# Designing a nanobody against AlkB

The target is a bacterial AlkB, an alpha-ketoglutarate-dependent dioxygenase.

Target sequence: MTQIQLFPIEPELPEGFVYKLELISYHEEQELVRAIEELRFAEVKMRDVVAKRRVAHFGHSYEYETAALSSAPPVPEFLLPLRQRVAEFAARDPEEFAEVLVTDYPPGAPIGWHRDAPGFDIIVGVSLLSECTMKFRPWPVEKIPSKRRKPLNQILEPRSAYILRGTSRNRWQHHIPAGKERRLSITFRTLRPGRD

Starting nanobody: QVQLVESGGGLVQAGGSLRLSCAASGSVGSLFVSGWYRQAPGKQREVVATSASGTKPYYADSVKGRFTISRDNDKNTVDLQMNNLKPEDTADYYCRADFLYPRGYVGEYWGQGTQVTVSS

The predicted pose of the binder on its target:
Amino acid sequence: MTQIQLFPIEPELPEGFVYKLELISYHEEQELVRAIEELRFAEVKMRDVVAKRRVAHFGHSYEYETAALSSAPPVPEFLLPLRQRVAEFAARDPEEFAEVLVTDYPPGAPIGWHRDAPGFDIIVGVSLLSECTMKFRPWPVEKIPSKRRKPLNQILEPRSAYILRGTSRNRWQHHIPAGKERRLSITFRTLRPGRD
Amino acid sequence: QVQLVESGGGLVQAGGSLRLSCAASGSVGSLFVSGWYRQAPGKQREVVATSASGTKPYYADSVKGRFTISRDNDKNTVDLQMNNLKPEDTADYYCRADFLYPRGYVGEYWGQGTQVTVSS
Repeated sequence: MTQIQLFPIEPELPEGFVYKLELISYHEEQELVRAIEELRFAEVKMRDVVAKRRVAHFGHSYEYETAALSSAPPVPEFLLPLRQRVAEFAARDPEEFAEVLVTDYPPGAPIGWHRDAPGFDIIVGVSLLSECTMKFRPWPVEKIPSKRRKPLNQILEPRSAYILRGTSRNRWQHHIPAGKERRLSITFRTLRPGRD
Repeated sequence: QVQLVESGGGLVQAGGSLRLSCAASGSVGSLFVSGWYRQAPGKQREVVATSASGTKPYYADSVKGRFTISRDNDKNTVDLQMNNLKPEDTADYYCRADFLYPRGYVGEYWGQGTQVTVSS
């Protein structure tokens, strides 16, 4: 009896994290996926390892090891309506989202603990096809393992969007463990002031 | 549970002004993002303006400089001041409000619309 009352209530997510279901409809998702299949994806190389996920950068690109930004092909027209929808969700001008990243996660492909590159400010991620769990841990990581808090978790449903801003962007790392099904994501990022 | 009710629409001559108001009712989370949208006959719904605390409002190019979005936290309303109205502004105007719930979850709500007609 009392043990049921002690079951943990879902913990708060990091400050500044915002989550919205059904940013787009199922039909809109189908049209996006069809167009995404025509994109050319590249491998992600980190030192001596090639990650299982594949990426297509638009507007800007970045080097994982240096965190340097460089130019990339223009954002394709088929992504402009989604950028508009993302901007409405974030209450921003759509042209502020200077970088768009499409990521293909085949079955078994994770993305490890990280923070997005320091040149970016507001981040909006859109999920397609299958759900995943987005995990959060404080940064920097506590050096004494027994003092580390458990990660916070958020399910990312297909057609949903999240915003990372404030503490969730700057003082937490995030990670998506490998899933059983293919997942696509489309990430929209603004530049920090002075990063034209 | 949450209801958005628009008011302030009507008939106005070109060059005139109208103020639209959107009032939220019901027990909800905190207001996150609000916006005004419009749909002219035979056209798709389009964004007019959006607003959130701590950010610069966004305006569609067609209304920039003529329309101003604002919100009144005491009255829990979101207003659209429309100046120098043109016949092409004729449309049904819809209020949208996104409310932030515990755990950062967002609920999206729409009003039923208010008609604005600008005569030449």

The site on AlkB includes a strand from Phe17 to Lys20, a preceding loop bearing Glu10, and a helix-and-loop stretch from Glu88 to Pro94. Every structure and binding outcome here is computed rather than measured.

Both chains are numbered sequentially, without an antibody numbering scheme. Mutations are always in the nanobody, and each variant is built on and compared with the running best, initially the starting design.

## Glycine in place of Thr55, asparagine in place of Gly104

Q: Thr55 in CDR2 grazes target Ala91 and Arg92, while Gly104 in CDR3 pairs backbone to backbone with target Tyr19. What happens when one side chain is removed and another added?

A: Computed binding goes up, making this the running best. Asn104 keeps the pairing and adds a hydrogen bond to target Phe17's backbone. Gly55 has no stable contact, but nanobody Thr50 now meets target Ala91. The added bond may steady CDR3, though neither mutation is tested alone.

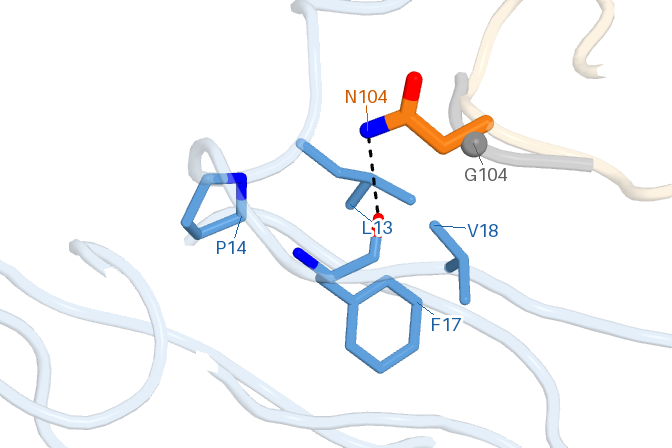
Asparagine (orange) in place of Gly104 (gray), with target Leu13, Pro14, Phe17 and Val18 in blue. In every panel, a dashed line is a polar contact in that particular model; the text goes by what most predictions agree on, which may be fewer bonds.

## Tyrosine in place of both Asn104 and Val106

Q: Both CDR3 residues hydrogen-bond to the target strand's backbone, and Val106 lies against its Val18, Tyr19 and Lys20. How do aromatic rings fare here?

A: Predicted binding is far weaker, with no reliable docking, so the running best stays. The rings may be too bulky where two backbones run so close.

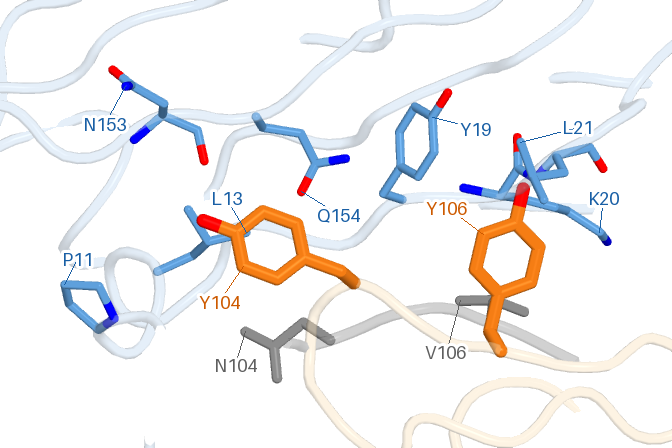
Tyrosines at 104 and 106, overlaid on the earlier pose, near target Leu13, Tyr19 and Lys20.

## Valine in place of Asn104, asparagine in place of Tyr105, isoleucine in place of Val106

Q: This segment follows the target strand, with Tyr105 touching target Tyr19 and hydrogen-bonding to target Gln154. What does rewriting it do?

A: The variant badly underperforms in silico and is dropped. Its placement is uncertain, but valine cannot supply asparagine's side-chain hydrogen bonds, which may contribute.

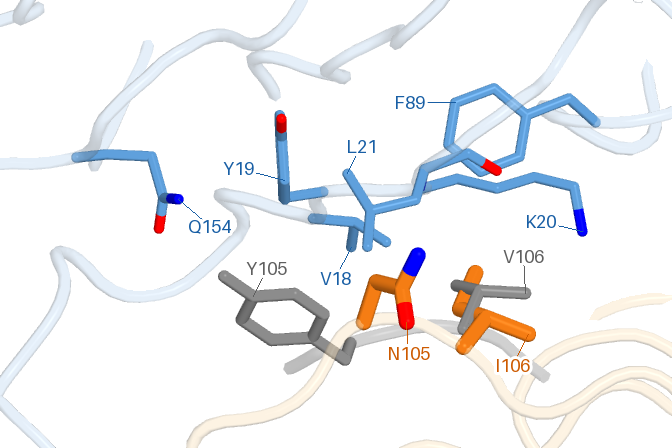
Asparagine at 105 and isoleucine at 106, near target Tyr19, Lys20 and Gln154.

## Methionine in place of Val33, glutamine in place of Arg96

Q: Val33 in CDR1 rests on target Ala91, and Arg96 in CDR3 hydrogen-bonds to target Glu88's backbone. What follows from lengthening the first and shortening the second?

A: Computed binding falls steeply, and neither mutation is kept. No dependable pose emerges. Methionine might crowd the contact, or glutamine might not reach the backbone.

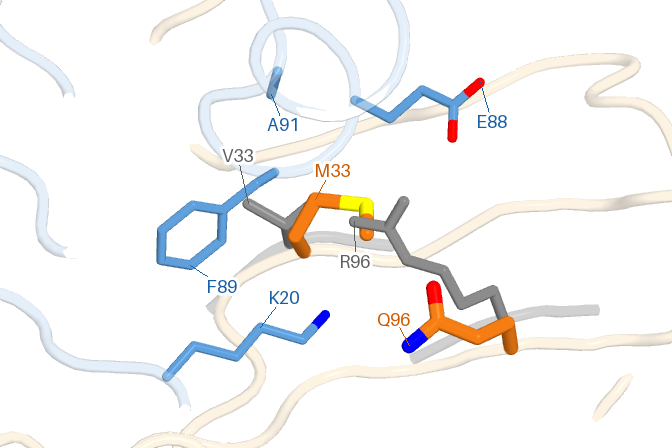
Methionine at 33 and glutamine at 96, near target Glu88, Phe89 and Ala91.

## Glycine in place of Tyr58, leucine in place of Asn104

Q: Tyr58 in CDR2 covers target Arg92, Asp93 and Pro94, while Asn104 bonds to target Phe17 and Tyr19. How does this pair compare?

A: By the model, it is much less likely to bind, and it is discarded. Without a trustworthy pose, the missing ring and the missing amide are both plausible causes.

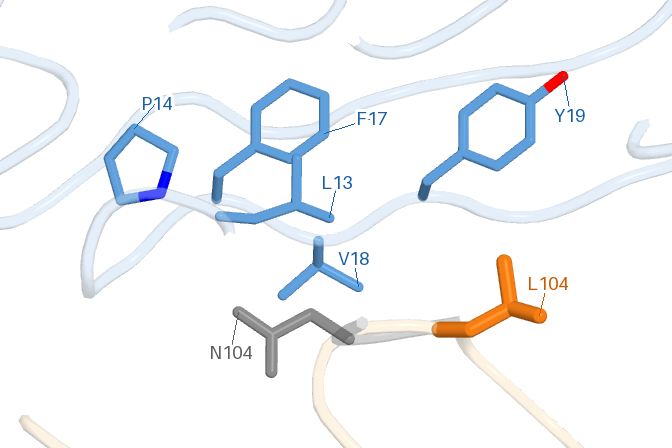
Leucine at 104, near target Leu13, Phe17 and Tyr19.

## Asparagine in place of Arg96, leucine in place of Arg103

Q: Arg96 reaches target Glu88's backbone. Arg103 in CDR3 forms a salt bridge with AlkB's Glu10, touches its Leu13 and bonds to its backbone at Pro11 and Asn153. What if both charges go?

A: The variant is predicted to bind far worse and is set aside. The model cannot place it convincingly, perhaps because leucine can make none of Arg103's polar links.

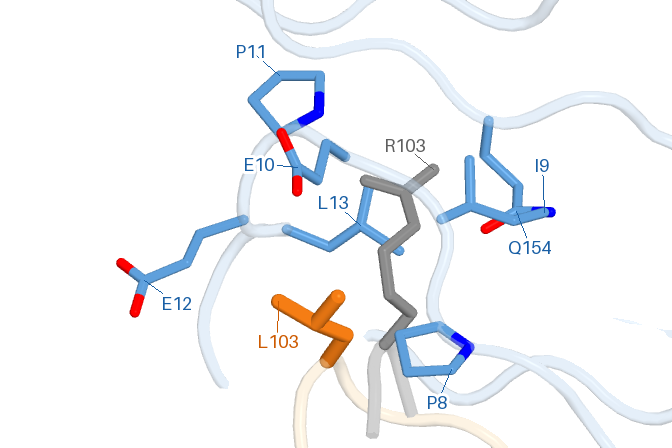
Leucine at 103, near target Glu10, Pro11 and Leu13.

## Leucine in place of Ala52, proline in place of Asn104, arginine in place of Tyr105

Q: Ala52 in CDR2 brushes target Ala91, Asn104 bonds to the target strand, and Tyr105 meets target Tyr19 and Gln154. What is the combined effect?

A: Predicted binding is much weaker, leaving the running best unchanged. The pose is unresolved, though proline, rigid and lacking a backbone NH, could disrupt strand pairing.

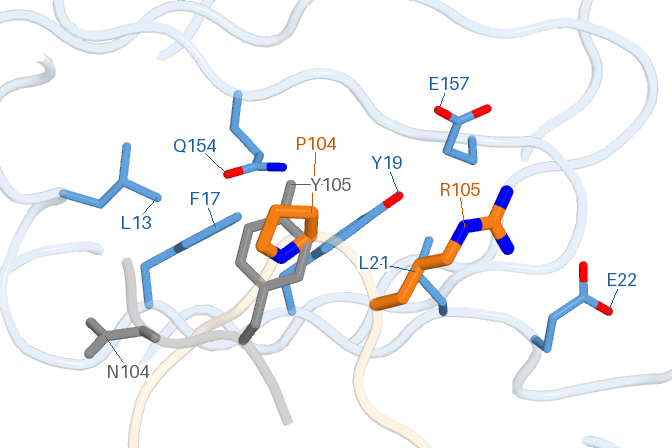
Proline at 104 and arginine at 105, overlaid on the earlier pose, near target Phe17, Tyr19 and Gln154.

## Asparagine in place of Arg96, glutamine in place of Glu108

Q: Arg96 bonds to target Glu88's backbone, and Glu108 in CDR3 forms a salt bridge with target Lys20. How do neutral amides compare?

A: Computed binding goes down sharply, so both are rejected. Asn96 has no lasting contact, and Gln108 only skims the lysine. Nanobody Val47, Thr50 and Tyr58 lose their packing against target Glu88, Ala91 and Arg92, respectively. The charged residues may help seat the wider interface.

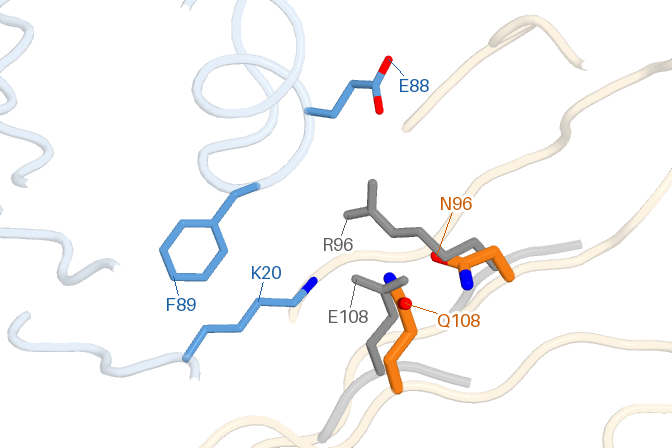
Asparagine at 96 and glutamine at 108, near target Lys20, Glu88 and Phe89.

## Alanine in place of Val33, serine in place of Gly55

Q: Val33 sits against target Ala91, while Gly55 has no regular partner. What do these small mutations do?

A: The variant underperforms in silico and is not kept. Ala33 only grazes target Phe89 and Ala91, and Ser55 brushes target Ala91 and Arg92. Alanine probably fills the space less well than valine, although serine may share responsibility.

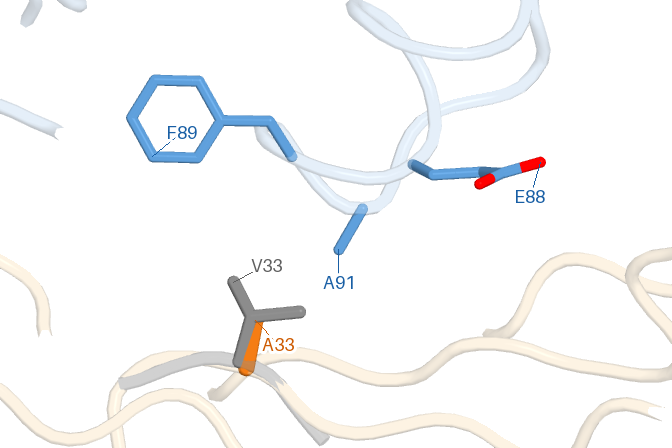
Alanine at 33, near target Glu88, Phe89 and Ala91.

## Arginine in place of Tyr58, serine in place of Asn104, leucine in place of Val106

Q: Tyr58 lies across target Arg92 to Pro94, while Asn104 and Val106 pair with target Tyr19's backbone. What comes of altering both patches?

A: Binding is far less likely, by the model, and the running best stands. No credible pose is available to show which mutation does the damage.

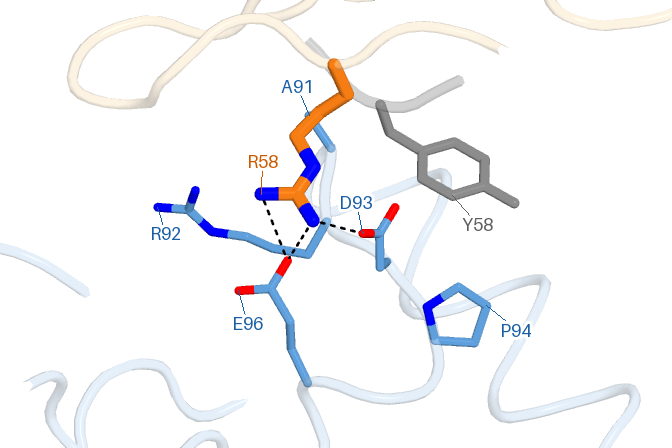
Arginine at 58, near target Arg92, Asp93 and Pro94.

## Isoleucine in place of Leu100, leucine in place of Tyr105

Q: In CDR3, Leu100 touches target Val18, and Tyr105 contacts target Tyr19 and hydrogen-bonds to target Gln154. How do these aliphatic replacements fare?

A: The variant is predicted to bind better and becomes the running best. Ile100 still meets target Val18. Leu105 gives up the hydrogen bond and lies against target Tyr19 and Leu21, while Asn104 gains contact with target Leu13. Nonpolar fit may matter more here than that bond, though either mutation could supply the gain.

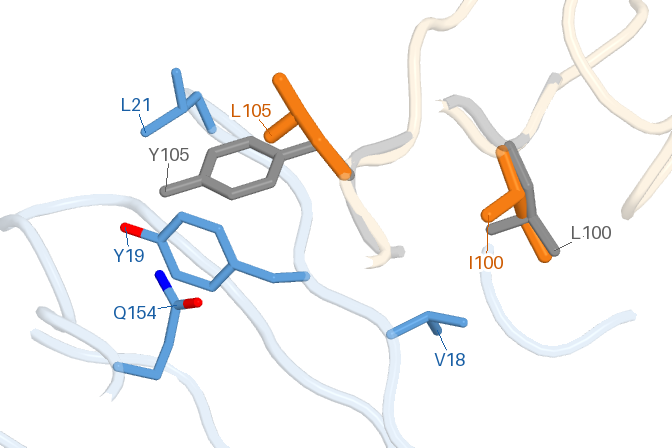
Isoleucine at 100 and leucine at 105, near target Val18, Tyr19 and Leu21.

## Leucine in place of Ser27, glutamate in place of Phe32, glutamine in place of Glu108

Q: In CDR1, Ser27 has no stable contact, while Phe32 nestles among target Val18, Phe89 and Ile163. Glu108 pairs with target Lys20. What does relocating a negative charge do?

A: Computed binding drops heavily, and the variant is abandoned. Leu27 stays free, Glu32 retains only target Val18, and Gln108 bonds to target Phe89's backbone. The nanobody shifts, its Val33 leaving target Ala91 and its Tyr37 leaving target Glu88, while other residues make new contacts with target Ala91, Asp93 and Glu96. A charge on a hydrophobic patch and a lost salt bridge are both likely costs.

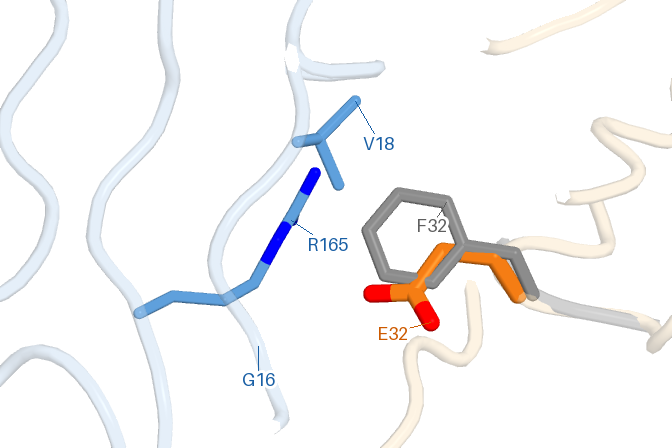
Glutamate at 32, with the old binder overlaid on the new pose, near target Gly16, Val18 and Arg165.

## Proline in place of Val28, valine in place of Gly55, lysine in place of Gly107

Q: None of these residues, one in each CDR, touches AlkB consistently. Does changing them matter?

A: Predicted binding is stronger, and all three mutations enter the running best. Val55 rests against target Arg92, while Pro28 and Lys107 find no steady partner, and nanobody Val106 loses its packing against target Tyr19. The new valine contact may help, but effects on loop shape cannot be excluded.

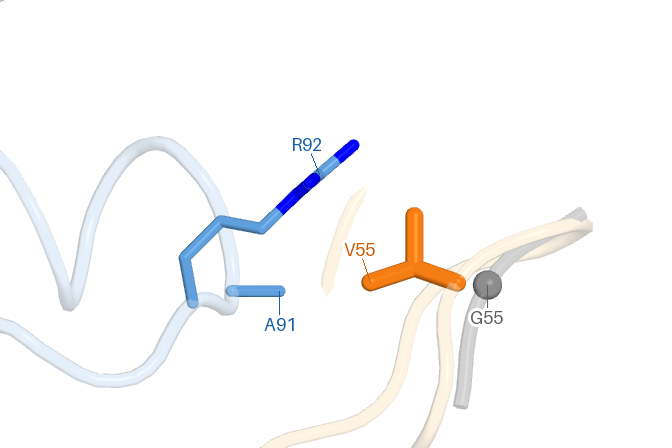
Valine at 55, near target Ala91 and Arg92.

## Methionine in place of Phe32, asparagine in place of Val33

Q: Phe32 spans target Val18, Phe89 and Ile163, and Val33 meets target Ala91. How do a flexible chain and a polar one compare?

A: They underperform by a wide margin in silico and are dropped. Met32 keeps only target Phe89, whose backbone bonds to Asn33. Nanobody Asn104 gains target Val18, but framework residues Tyr37 and Val47 lose target Glu88. The original pair may hold the framework against the target helix.

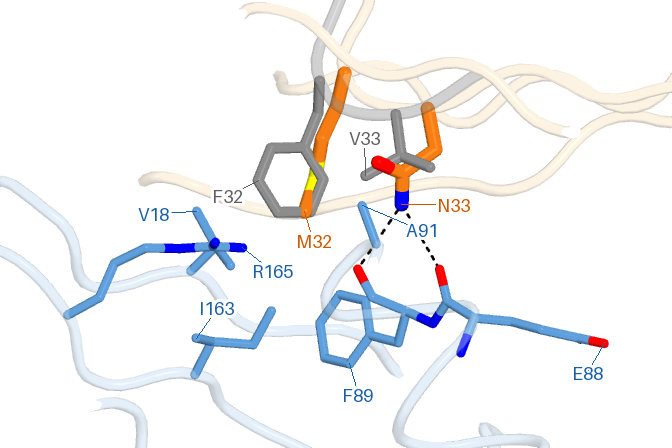
Methionine at 32 and asparagine at 33, near target Val18, Phe89 and Ala91.

## Leucine in place of Phe32, aspartate in place of Arg103

Q: Phe32 occupies the hydrophobic patch, and Arg103 engages target Glu10 and nearby backbone. What follows from a smaller hydrophobe and a reversed charge?

A: This variant is predicted to bind much worse, so the running best remains. Leu32 scarcely reaches target Val18 and Phe89, and Asp103 just brushes target Leu13 and Gln154. Nanobody Thr50 and Asn104 also lose contacts, although Val106 regains packing against target Tyr19. Leucine may underfill the patch, and target Glu10 probably repels aspartate.

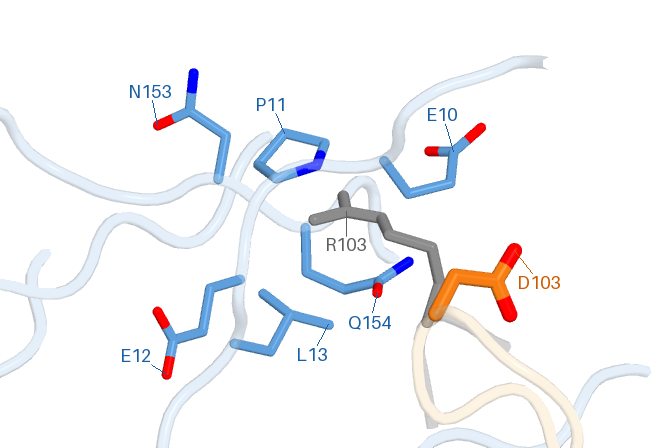
Aspartate at 103, near target Glu10, Leu13 and Gln154.

## Proline in place of Val33, tyrosine in place of both Arg103 and Glu108

Q: Val33 touches target Ala91, while Arg103 and Glu108 form salt bridges with target Glu10 and Lys20. How do rings fare at these positions?

A: Computed binding goes far down, and nothing is carried forward. The model finds no reliable arrangement, possibly because both salt bridges are removed or proline distorts CDR1.

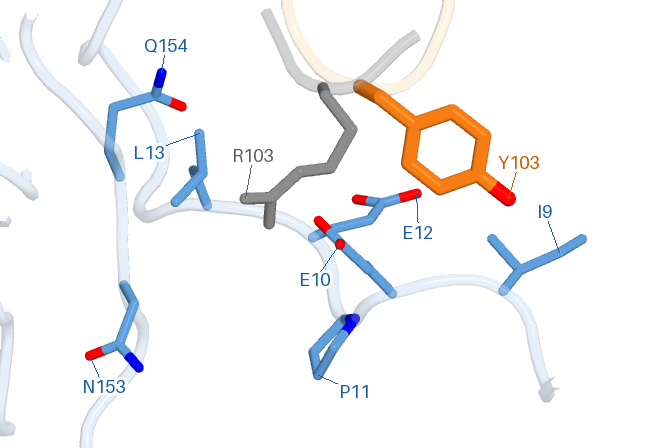
Tyrosine at 103, overlaid on the earlier pose, near target Glu10, Leu13 and Asn153.

## What AlkB wants from a binder

The overall best carries proline in place of Val28, valine in place of Thr55, isoleucine in place of Leu100, asparagine in place of Gly104, leucine in place of Tyr105 and lysine in place of Gly107. It is predicted to bind far better than the start, with a confidently modelled interface.

Final nanobody: QVQLVESGGGLVQAGGSLRLSCAASGSPGSLFVSGWYRQAPGKQREVVATSASGVKPYYADSVKGRFTISRDNDKNTVDLQMNNLKPEDTADYYCRADFIYPRNLVKEYWGQGTQVTVSS

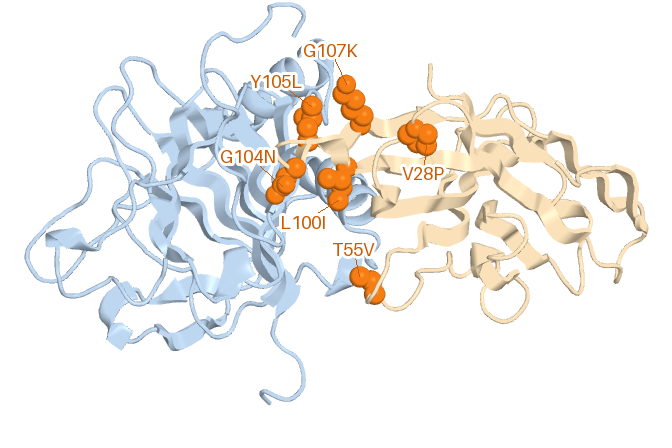
The final complex, with AlkB pale blue, the nanobody pale orange and side chains that differ from the start as orange spheres.

Because mutations always come in groups, preferences at single positions are inferences. Along the target strand, the predictions favor a CDR3 that pairs with the backbone through Asn104 and Val106, supported by aliphatic side chains at 100 and 105. They also favor complementary charges, with Arg103 facing target Glu10, and Asp98 and Glu108 facing target Lys20.

On the hydrophobic patch of target Val18, Phe89 and Ile163, the model prefers aromatic Phe32. Along the neighboring helix and loop, it favors nanobody Tyr37, Val47 and Arg96 at target Glu88, nanobody Val33 and Thr50 at target Ala91, and nanobody Val55 and Tyr58 around target Arg92.

The predictions argue against removing the salt bridges, shortening Arg96, or replacing Phe32, Val33, Tyr58, Asn104 or Val106. They leave more freedom at nanobody positions 28, 55, 100, 105 and 107.